Student: How can a nanobody grip strands bearing greasy side chains among charged ones, when burying the former risks stripping water from the latter? The target is a DUF1934 domain-containing protein from the Terrabacteria group.

Target sequence: MKAKIELRVGEQREKVISDGVGFYSKGRLRYFELDQKTKQEVWFDQDKIEIVRKGEVETRLRFRRFGLSSCEVNSQYGCMQVPVRLLKYEIYPLGIYLSYQMNEEDLYHFYWNIEPLG

Starting nanobody: QVQLQESGGGLVQPGGSLRLSCAASGSSRIFNVMGWYRQTPGNQRELVATITSGGIKNYADSLKGRFTISRENAENTVYLQMNSLKPEDTAIYYCKYVYFEPLPDPHEYWGQGTQVTVSS

Predicted complex (target, then binder):
Amino acid sequence: MKAKIELRVGEQREKVISDGVGFYSKGRLRYFELDQKTKQEVWFDQDKIEIVRKGEVETRLRFRRFGLSSCEVNSQYGCMQVPVRLLKYEIYPLGIYLSYQMNEEDLYHFYWNIEPLG
Amino acid sequence: QVQLQESGGGLVQPGGSLRLSCAASGSSRIFNVMGWYRQTPGNQRELVATITSGGIKNYADSLKGRFTISRENAENTVYLQMNSLKPEDTAIYYCKYVYFEPLPDPHEYWGQGTQVTVSS
């Protein structure tokens, strides 16, 4: 179904990545970033979340509460596997929070807000 | 902030060899891309070679076979072995360091450049 999908990043939710009409179904989000060119697809359930971002660089993030998490980066330089570690993953009726560490250094906080249309 | 220190440039005769080195320091990520670009006056920087921390190498087509890129991950250092040097290889050679976030823009850092001059 169509939904307004907002994605904010940062500990204080300070950066807007997406804020527009996308598609929401059980366990799946599809939307464009603000540039209307970079596409994100999210598959999620209570135990795992997968995020594919298709821009100039393609990334595939896979987080699991139990088991290995992974990040694959495809760029002009080639394909790289980058270590990631799940810190927090919470699902709400119309929202998702994700926090993780990347490359053993960088911390990320993702906040999705979903507003069904119709 | 990542800082890059280049060395190994200089004057060499045609047909000679040079080995460039570049060490990255600061808050460097373990998983990154390093490489070399070169620039002549009046032109944009052009790719010479890149290598990922996982060992994937890319070369400009015209330089394949004469130049070899390698790296030592424990010291976060990239090398460029340049053989069979020609006068047209004369340029400033810049080291580049790249790492990725989950968002669109890779982070890029450039060295100050080292001059390579191929002349008799």
């Amino acid at each position: 179904m169509k939904a307004k999908i907002e994605l904010r990043v940062g500990e204080q939710r300070e950066k807007v990545i997406s804020d527009g009409v996308g598609f929401y179904s059980k366990g799946r989000l599809r939307y464009f970033e603000l540039d209307q060119k970079t596409k994100q697809e999210v598959w999620f359930d209570q135990d795992k979340i997968e995020i594919v971002r298709k821009g100039e660089v393609e990334t595939r993030l896979r987080f699991r509460r139990f088991g290995l998490s992974s990040c694959e980066v495809n760029s002009q330089y080639g394909c790289m596997q980058v270590p990631v570690r799940l810190l927090k993953y919470e699902i709400y009726p119309l929202g998702i929070y994700l926090s993780y560490q990347m490359n053993e250094e960088d911390l990320y906080h993702f906040y999705w807000n979903i507003e069904p249309l119709g | 902030q990542v800082q890059l220190q280049e060395s190994g440039g200089g004057l060499v005769q045609p047909g000679g060899s040079l080995r460039l080195s570049c060490a990255a320091s600061g808050s460097s990520r373990i998983f990154n891309v390093m490489g070399w670009y070169r620039q002549t006056p009046g032109n944009q920087r052009e790719l010479v070679a890149t290598i990922t921390s996982g060992g994937i190498k890319n070369y400009a087509d015209s330089l394949k076979g004469r130049f070899t890129i390698s790296r030592e991950n424990a010291e976060n250092t990239v090398y460029l072995q340049m053989n069979s040097l020609k006068p047209e290889d004369t340029a400033i050679y810049y080291c580049k360091y790249v790492y990725f976030e989950p968002l669109p823009d890779p982070h890029e850092y450039w060295g100050q450049g080292t001059q390579v001059t191929v002349s008799s």

Tutor: It needs nonpolar packing, with partners for any polar groups it covers. Every structure and binding change here is computed, not measured. Numbering is sequential along each chain, not an antibody scheme, and each trial is compared with the reference, the best design so far.

Student: In the binder's CDR1, are proline in place of Arg29 and tyrosine in place of Phe31 favourable?

Tutor: No, strongly unfavourable in the prediction. Arg29 forms salt bridges with the target's Glu105 and Asp106, while Phe31 rests against its Val82, Pro83 and Asn103. The variant has no reliable pose, so the cause is unclear.

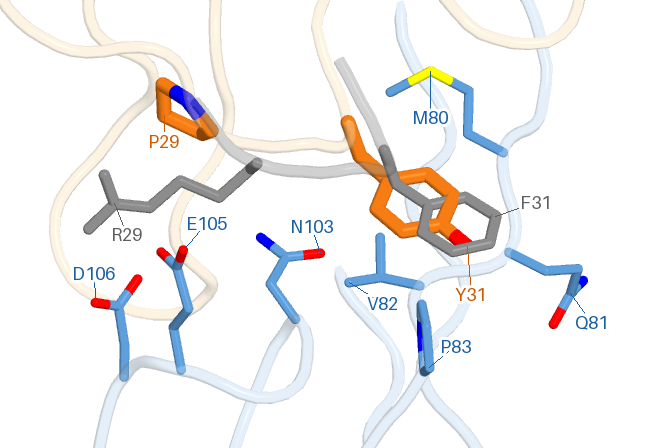
Pro29 and Tyr31 near target Val82, Asn103 and Glu105, with old side chains gray, new ones orange and target residues blue. Only one of the repeated predictions is pictured each time, with dashes for its possible hydrogen bonds; only those that persist from model to model count as bonds in the text.

Student: With lysine in place of Tyr99 and tryptophan in place of Pro104, in CDR3, is the complex more or less stable?

Tutor: More stable, as modelled. Both old residues only graze the target. Lys99 finds no lasting partner, but Trp104 lies against the target's Lys15 and Ile17, plausibly burying more surface. This pair enters the reference.

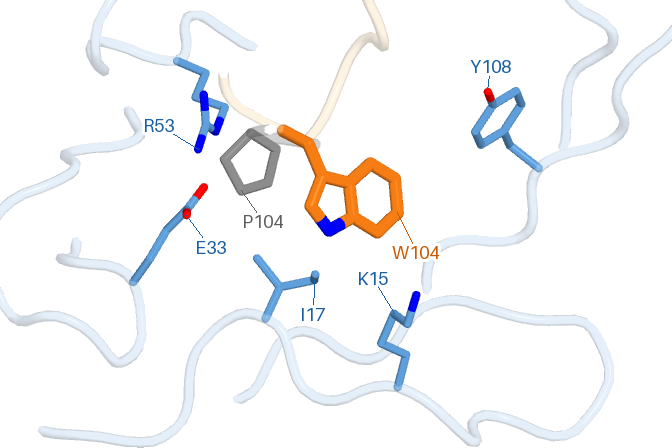
Trp104 near target Lys15 and Ile17.

Student: Is binding diminished by histidine in place of Asp105 and arginine in place of Pro106, also in CDR3?

Tutor: Yes, predicted binding falls sharply. Asp105 pairs with the target's Arg53, and Pro106 touches its Val57. Trading an acid for potential positive charge near that arginine may hurt, but no dependable pose emerges.

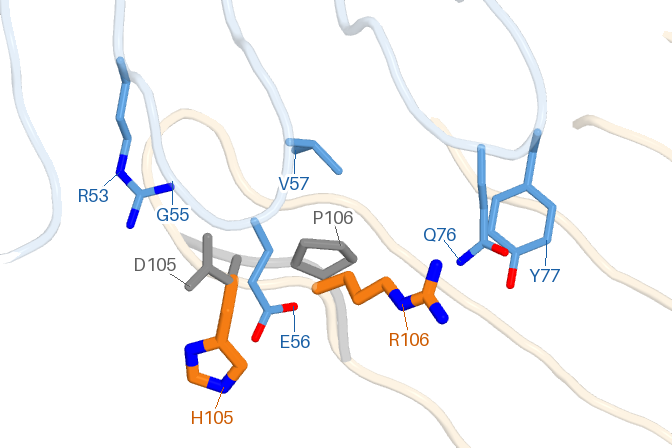
His105 and Arg106, laid onto the reference's pose, near target Arg53, Glu56 and Val57.

Student: Is binding better or worse with serine in place of Ile30 in CDR1 and tyrosine in place of Leu103 in CDR3?

Tutor: Much worse, by prediction. Ser30 only brushes the target's Asn103, where isoleucine packs. Tyr103 adds contact with the target's Ile17 and Tyr108 but lacks leucine's backbone hydrogen bond to Arg53. Those losses may outweigh the extra packing.

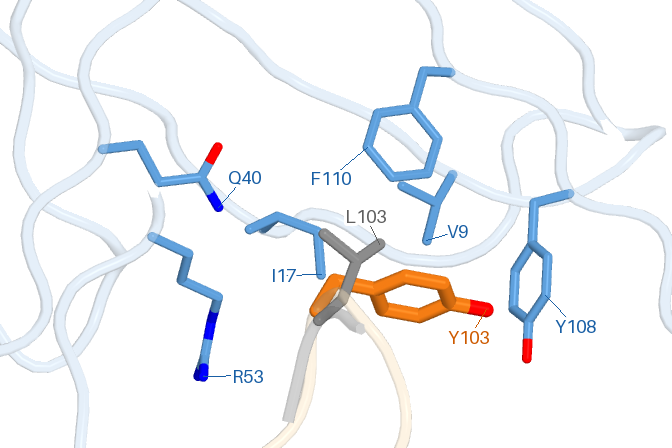
Tyr103 among target Val9, Ile17, Arg53, Tyr108 and Phe110.

Student: Does binding improve with valine in place of Gly54 in CDR2 and alanine in place of Trp104?

Tutor: Yes, computed binding improves. Val54 reaches the target's Met80, a nonpolar contact glycine lacks. Ala104 gives up the target's Lys15 and Ile17, while binder Glu101 gains a hydrogen bond to target Tyr108. Either replacement could be responsible, and both are kept.

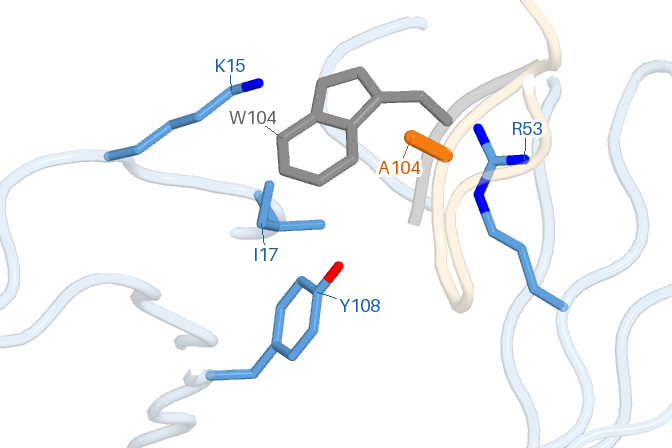
Ala104 near target Lys15, Ile17 and Arg53.

Student: Are valine in place of Phe100 and serine in place of Leu103 favourable in CDR3?

Tutor: No, the prediction is heavily unfavourable. Phe100 spans the target's Val73, Ser75, Tyr77 and Met80; valine keeps only Val73. Ser103 abandons leucine's packing against the target's Ile51, Leu61 and Phe110, and the pose shifts. Shrinking both probably leaves nonpolar surface uncovered.

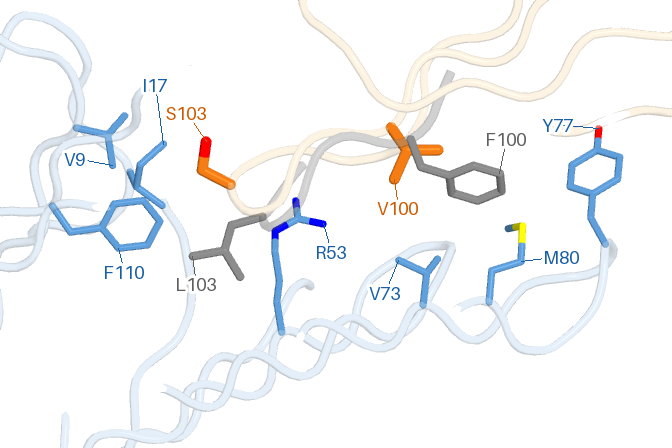
Val100 and Ser103 with target Ile17, Val73, Tyr77, Met80 and Phe110.

Student: On the current reference, do serine in place of Ile30 and tyrosine in place of Leu103 make the complex more or less stable?

Tutor: More stable in the model, and both are carried forward. Ser30 trades isoleucine's contact with target Met102 for hydrogen bonds to Asn103 and Glu105. Tyr103 lies against the target's Val9, Ile17, Tyr108 and Phe110, hydrogen-bonds to Lys15 and keeps the backbone bond to Arg53. Why the reversal? Perhaps removing the binder's Trp104 frees room beside Lys15, although binder position 54 differs too.

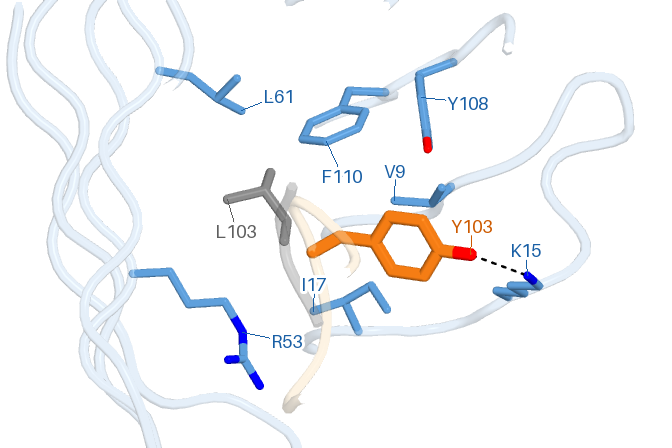
Tyr103 among target Val9, Lys15, Ile17, Tyr108 and Phe110.

Student: Do tyrosine in place of Arg29 and leucine in place of Asp105 diminish binding?

Tutor: Yes, greatly, the model predicts. Two salt bridges disappear: binder Arg29 with target Glu105, and binder Asp105 with target Arg53. Tyr29 makes a backbone hydrogen bond to the target's Asn103, but Leu105 hardly touches anything. The target's charges probably go uncompensated.

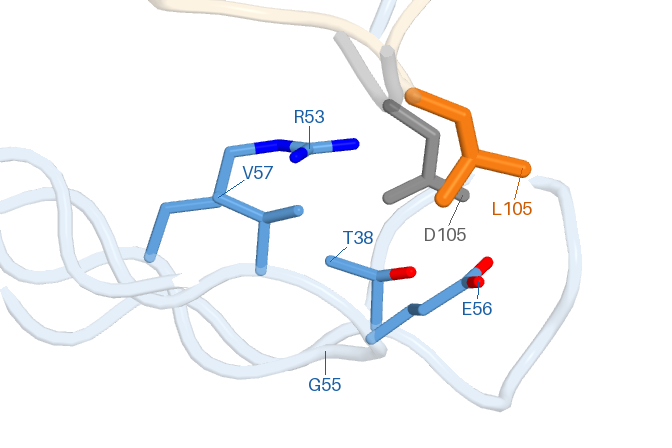
Leu105 near target Thr38, Arg53 and Glu56.

Student: Is binding better or worse with proline in place of Phe31 and, in CDR2, isoleucine in place of Asn58?

Tutor: Neither; predicted binding is about the same, so the reference stays. Pro31 keeps the target's Met80, Val82 and Met102 but loses Cys71 and Val73. Ile58 packs against the target's Tyr77, whose backbone asparagine hydrogen-bonds to. Nonpolar contact may suffice at both places.

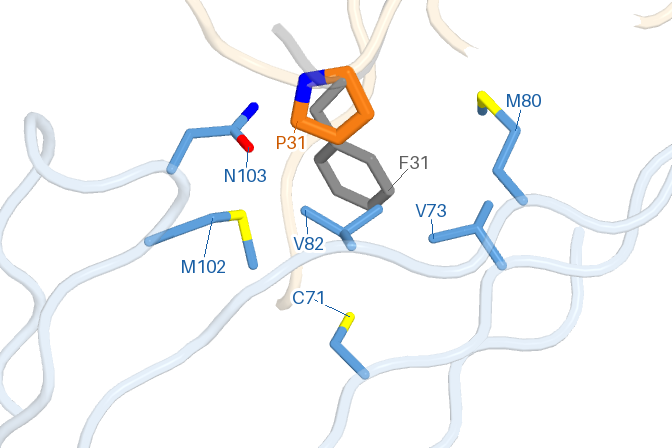
Pro31 near target Met80, Val82 and Met102.

Student: Does binding improve with glutamine in place of Val33 in CDR1 and glutamine in place of Ile56 in CDR2?

Tutor: No, it is predicted to decline. Gln33 trades packing against the target's Tyr77 and Met80 for a hydrogen bond to Tyr77's backbone. Gln56 loses isoleucine's contact with target Gly78, and the binder's Thr50 and Thr52 leave Tyr77. This patch seems to prefer nonpolar cover.

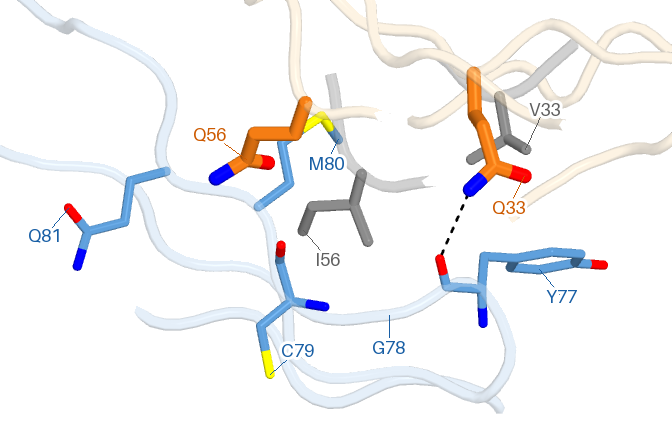
Gln33 and Gln56 near target Tyr77, Gly78 and Met80.

Student: Are serine in place of Arg29 and proline in place of Phe31 favourable?

Tutor: Neutral, as computed, and neither is kept. Pro31 again covers less than phenylalanine. Ser29 loses the salt bridge to target Glu105 but hydrogen-bonds with the target's Met102, Asn103 and Asp106, which may compensate.

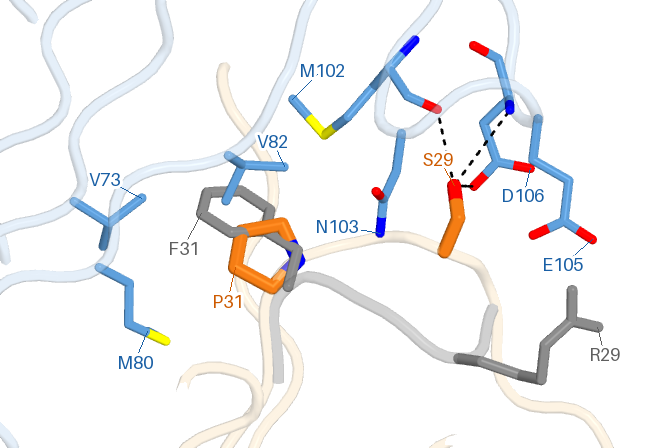
Ser29 and Pro31 near target Met102, Asn103, Glu105 and Asp106.

Student: Would leucine in place of Phe31 and tryptophan in place of Phe100 leave the complex more or less stable?

Tutor: About equally stable in the prediction, so the reference stands. Leu31 retains the target's Val73, Val82 and Met102. Trp100 retains its Val57, Val73 and Met80 but loses Ser75 and Tyr77. Both remain hydrophobic, which probably preserves enough packing.

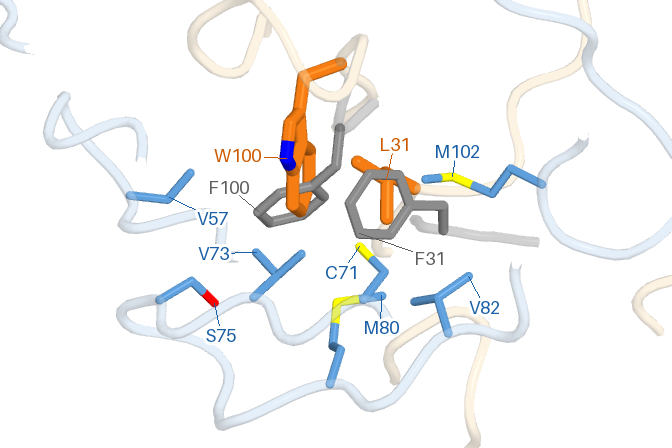
Leu31 and Trp100 near target Val57, Val73, Met80 and Val82.

Student: In CDR3, do leucine in place of Pro102 and tryptophan in place of Tyr103 diminish binding?

Tutor: Yes, severely, in the model. Leu102 loses proline's contacts with the target's Leu61 and Tyr108. Trp103 turns toward the target's Gln40, Ile51 and Leu61, without tyrosine's hydrogen bonds to Lys15 and Arg53. Contacts remain plentiful, so loop shape may be the problem.

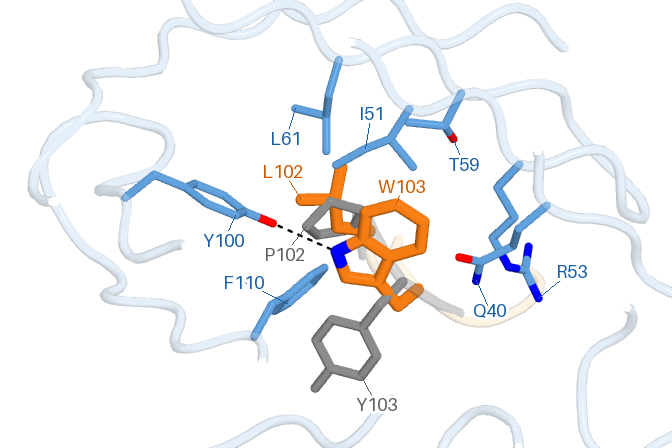
Leu102 and Trp103 near target Gln40, Ile51, Thr59 and Leu61.

Student: Is binding better or worse with phenylalanine in place of Glu101, in CDR3, and arginine in place of Tyr103?

Tutor: Worse; modelled binding drops. Phe101 loses glutamate's hydrogen bond to target Tyr108 and finds little to touch. Arg103 hydrogen-bonds to the target's Gln40 but puts charge beside Ile51, Leu61 and Phe110, which is probably costly.

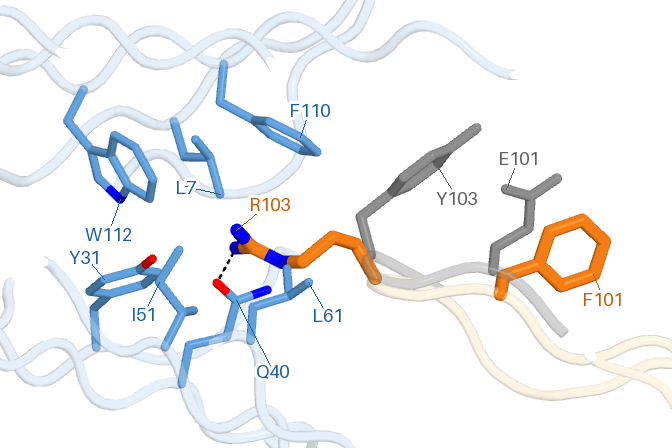
Phe101 and Arg103 with target Gln40, Ile51, Leu61 and Phe110.

Student: Does binding improve with methionine in place of Val54 and aspartate in place of Tyr103?

Tutor: No, computed binding declines. Met54 touches the target's Met80, as valine does. Asp103 keeps only the target's Val9 and Phe110 and loses both of tyrosine's hydrogen bonds. A short acid on greasy surface is the likelier cause.

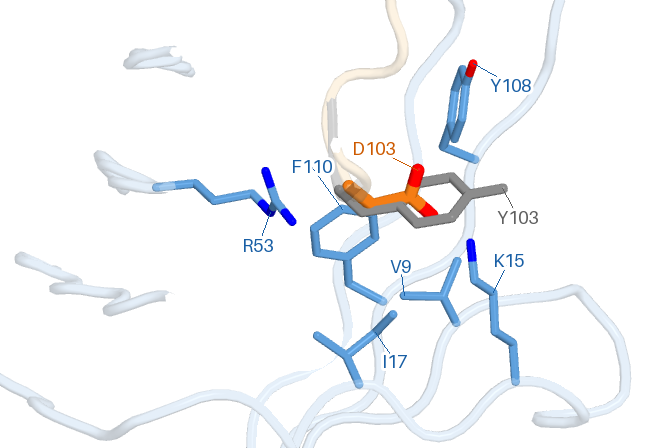
Asp103 near target Val9, Lys15 and Phe110.

Student: Are threonine in place of Lys96 and methionine in place of Pro102 favourable in CDR3?

Tutor: No, they are predicted to be unfavourable. Thr96 loses lysine's hydrogen bond to the target's Tyr77. Methionine keeps proline's contacts and adds target Thr59, so the lost bond or a looser loop may be responsible.

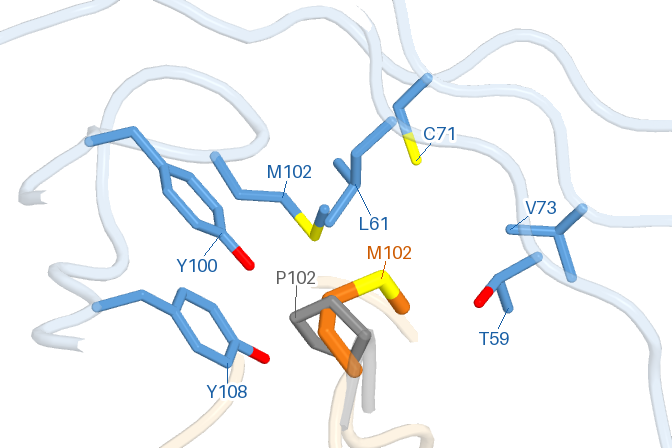
Binder Met102 near target Thr59, Leu61 and Tyr108.

Student: Which design is best overall?

Tutor: The reference carrying Ser30, Val54, Lys99, Tyr103 and Ala104. Its modelled interface is confident, and its predicted binding is far better than the start's.

Final sequence: QVQLQESGGGLVQPGGSLRLSCAASGSSRSFNVMGWYRQTPGNQRELVATITSVGIKNYADSLKGRFTISRENAENTVYLQMNSLKPEDTAIYYCKYVKFEPYADPHEYWGQGTQVTVSS

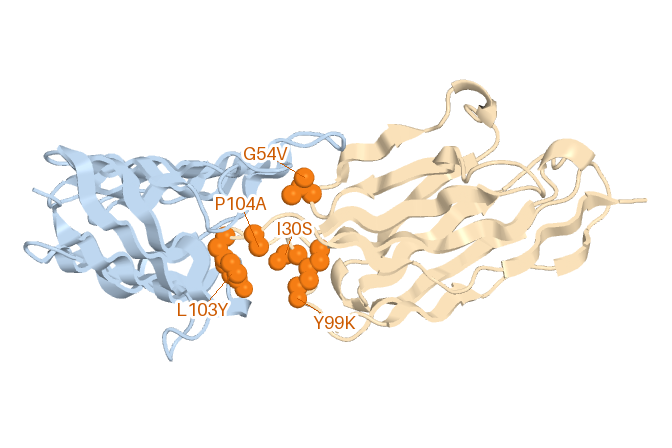
The final complex, target pale blue and binder pale orange, with changed side chains as orange spheres.

Student: What does this target want from a binder?

Tutor: Paired replacements leave individual credit uncertain, but the predictions favor nonpolar cover around the target's Val73, Tyr77 and Met80, from a large aromatic at binder position 100 and compact hydrophobes at 33 and 54. Binder position 31 tolerates several nonpolar shapes. On the strands, they favor binder Pro102 and Tyr103, the latter with small Ala104 beside it.

They also favor polar partners: binder Asp105 for target Arg53, Lys96 for target Tyr77, Glu101 for target Tyr108, and arginine or serine at 29 with Ser30 for the target's Asn103 and its acidic neighbours. They disfavor shrinking binder positions 100 and 103 together, placing charge at 103, or removing the acid at 105.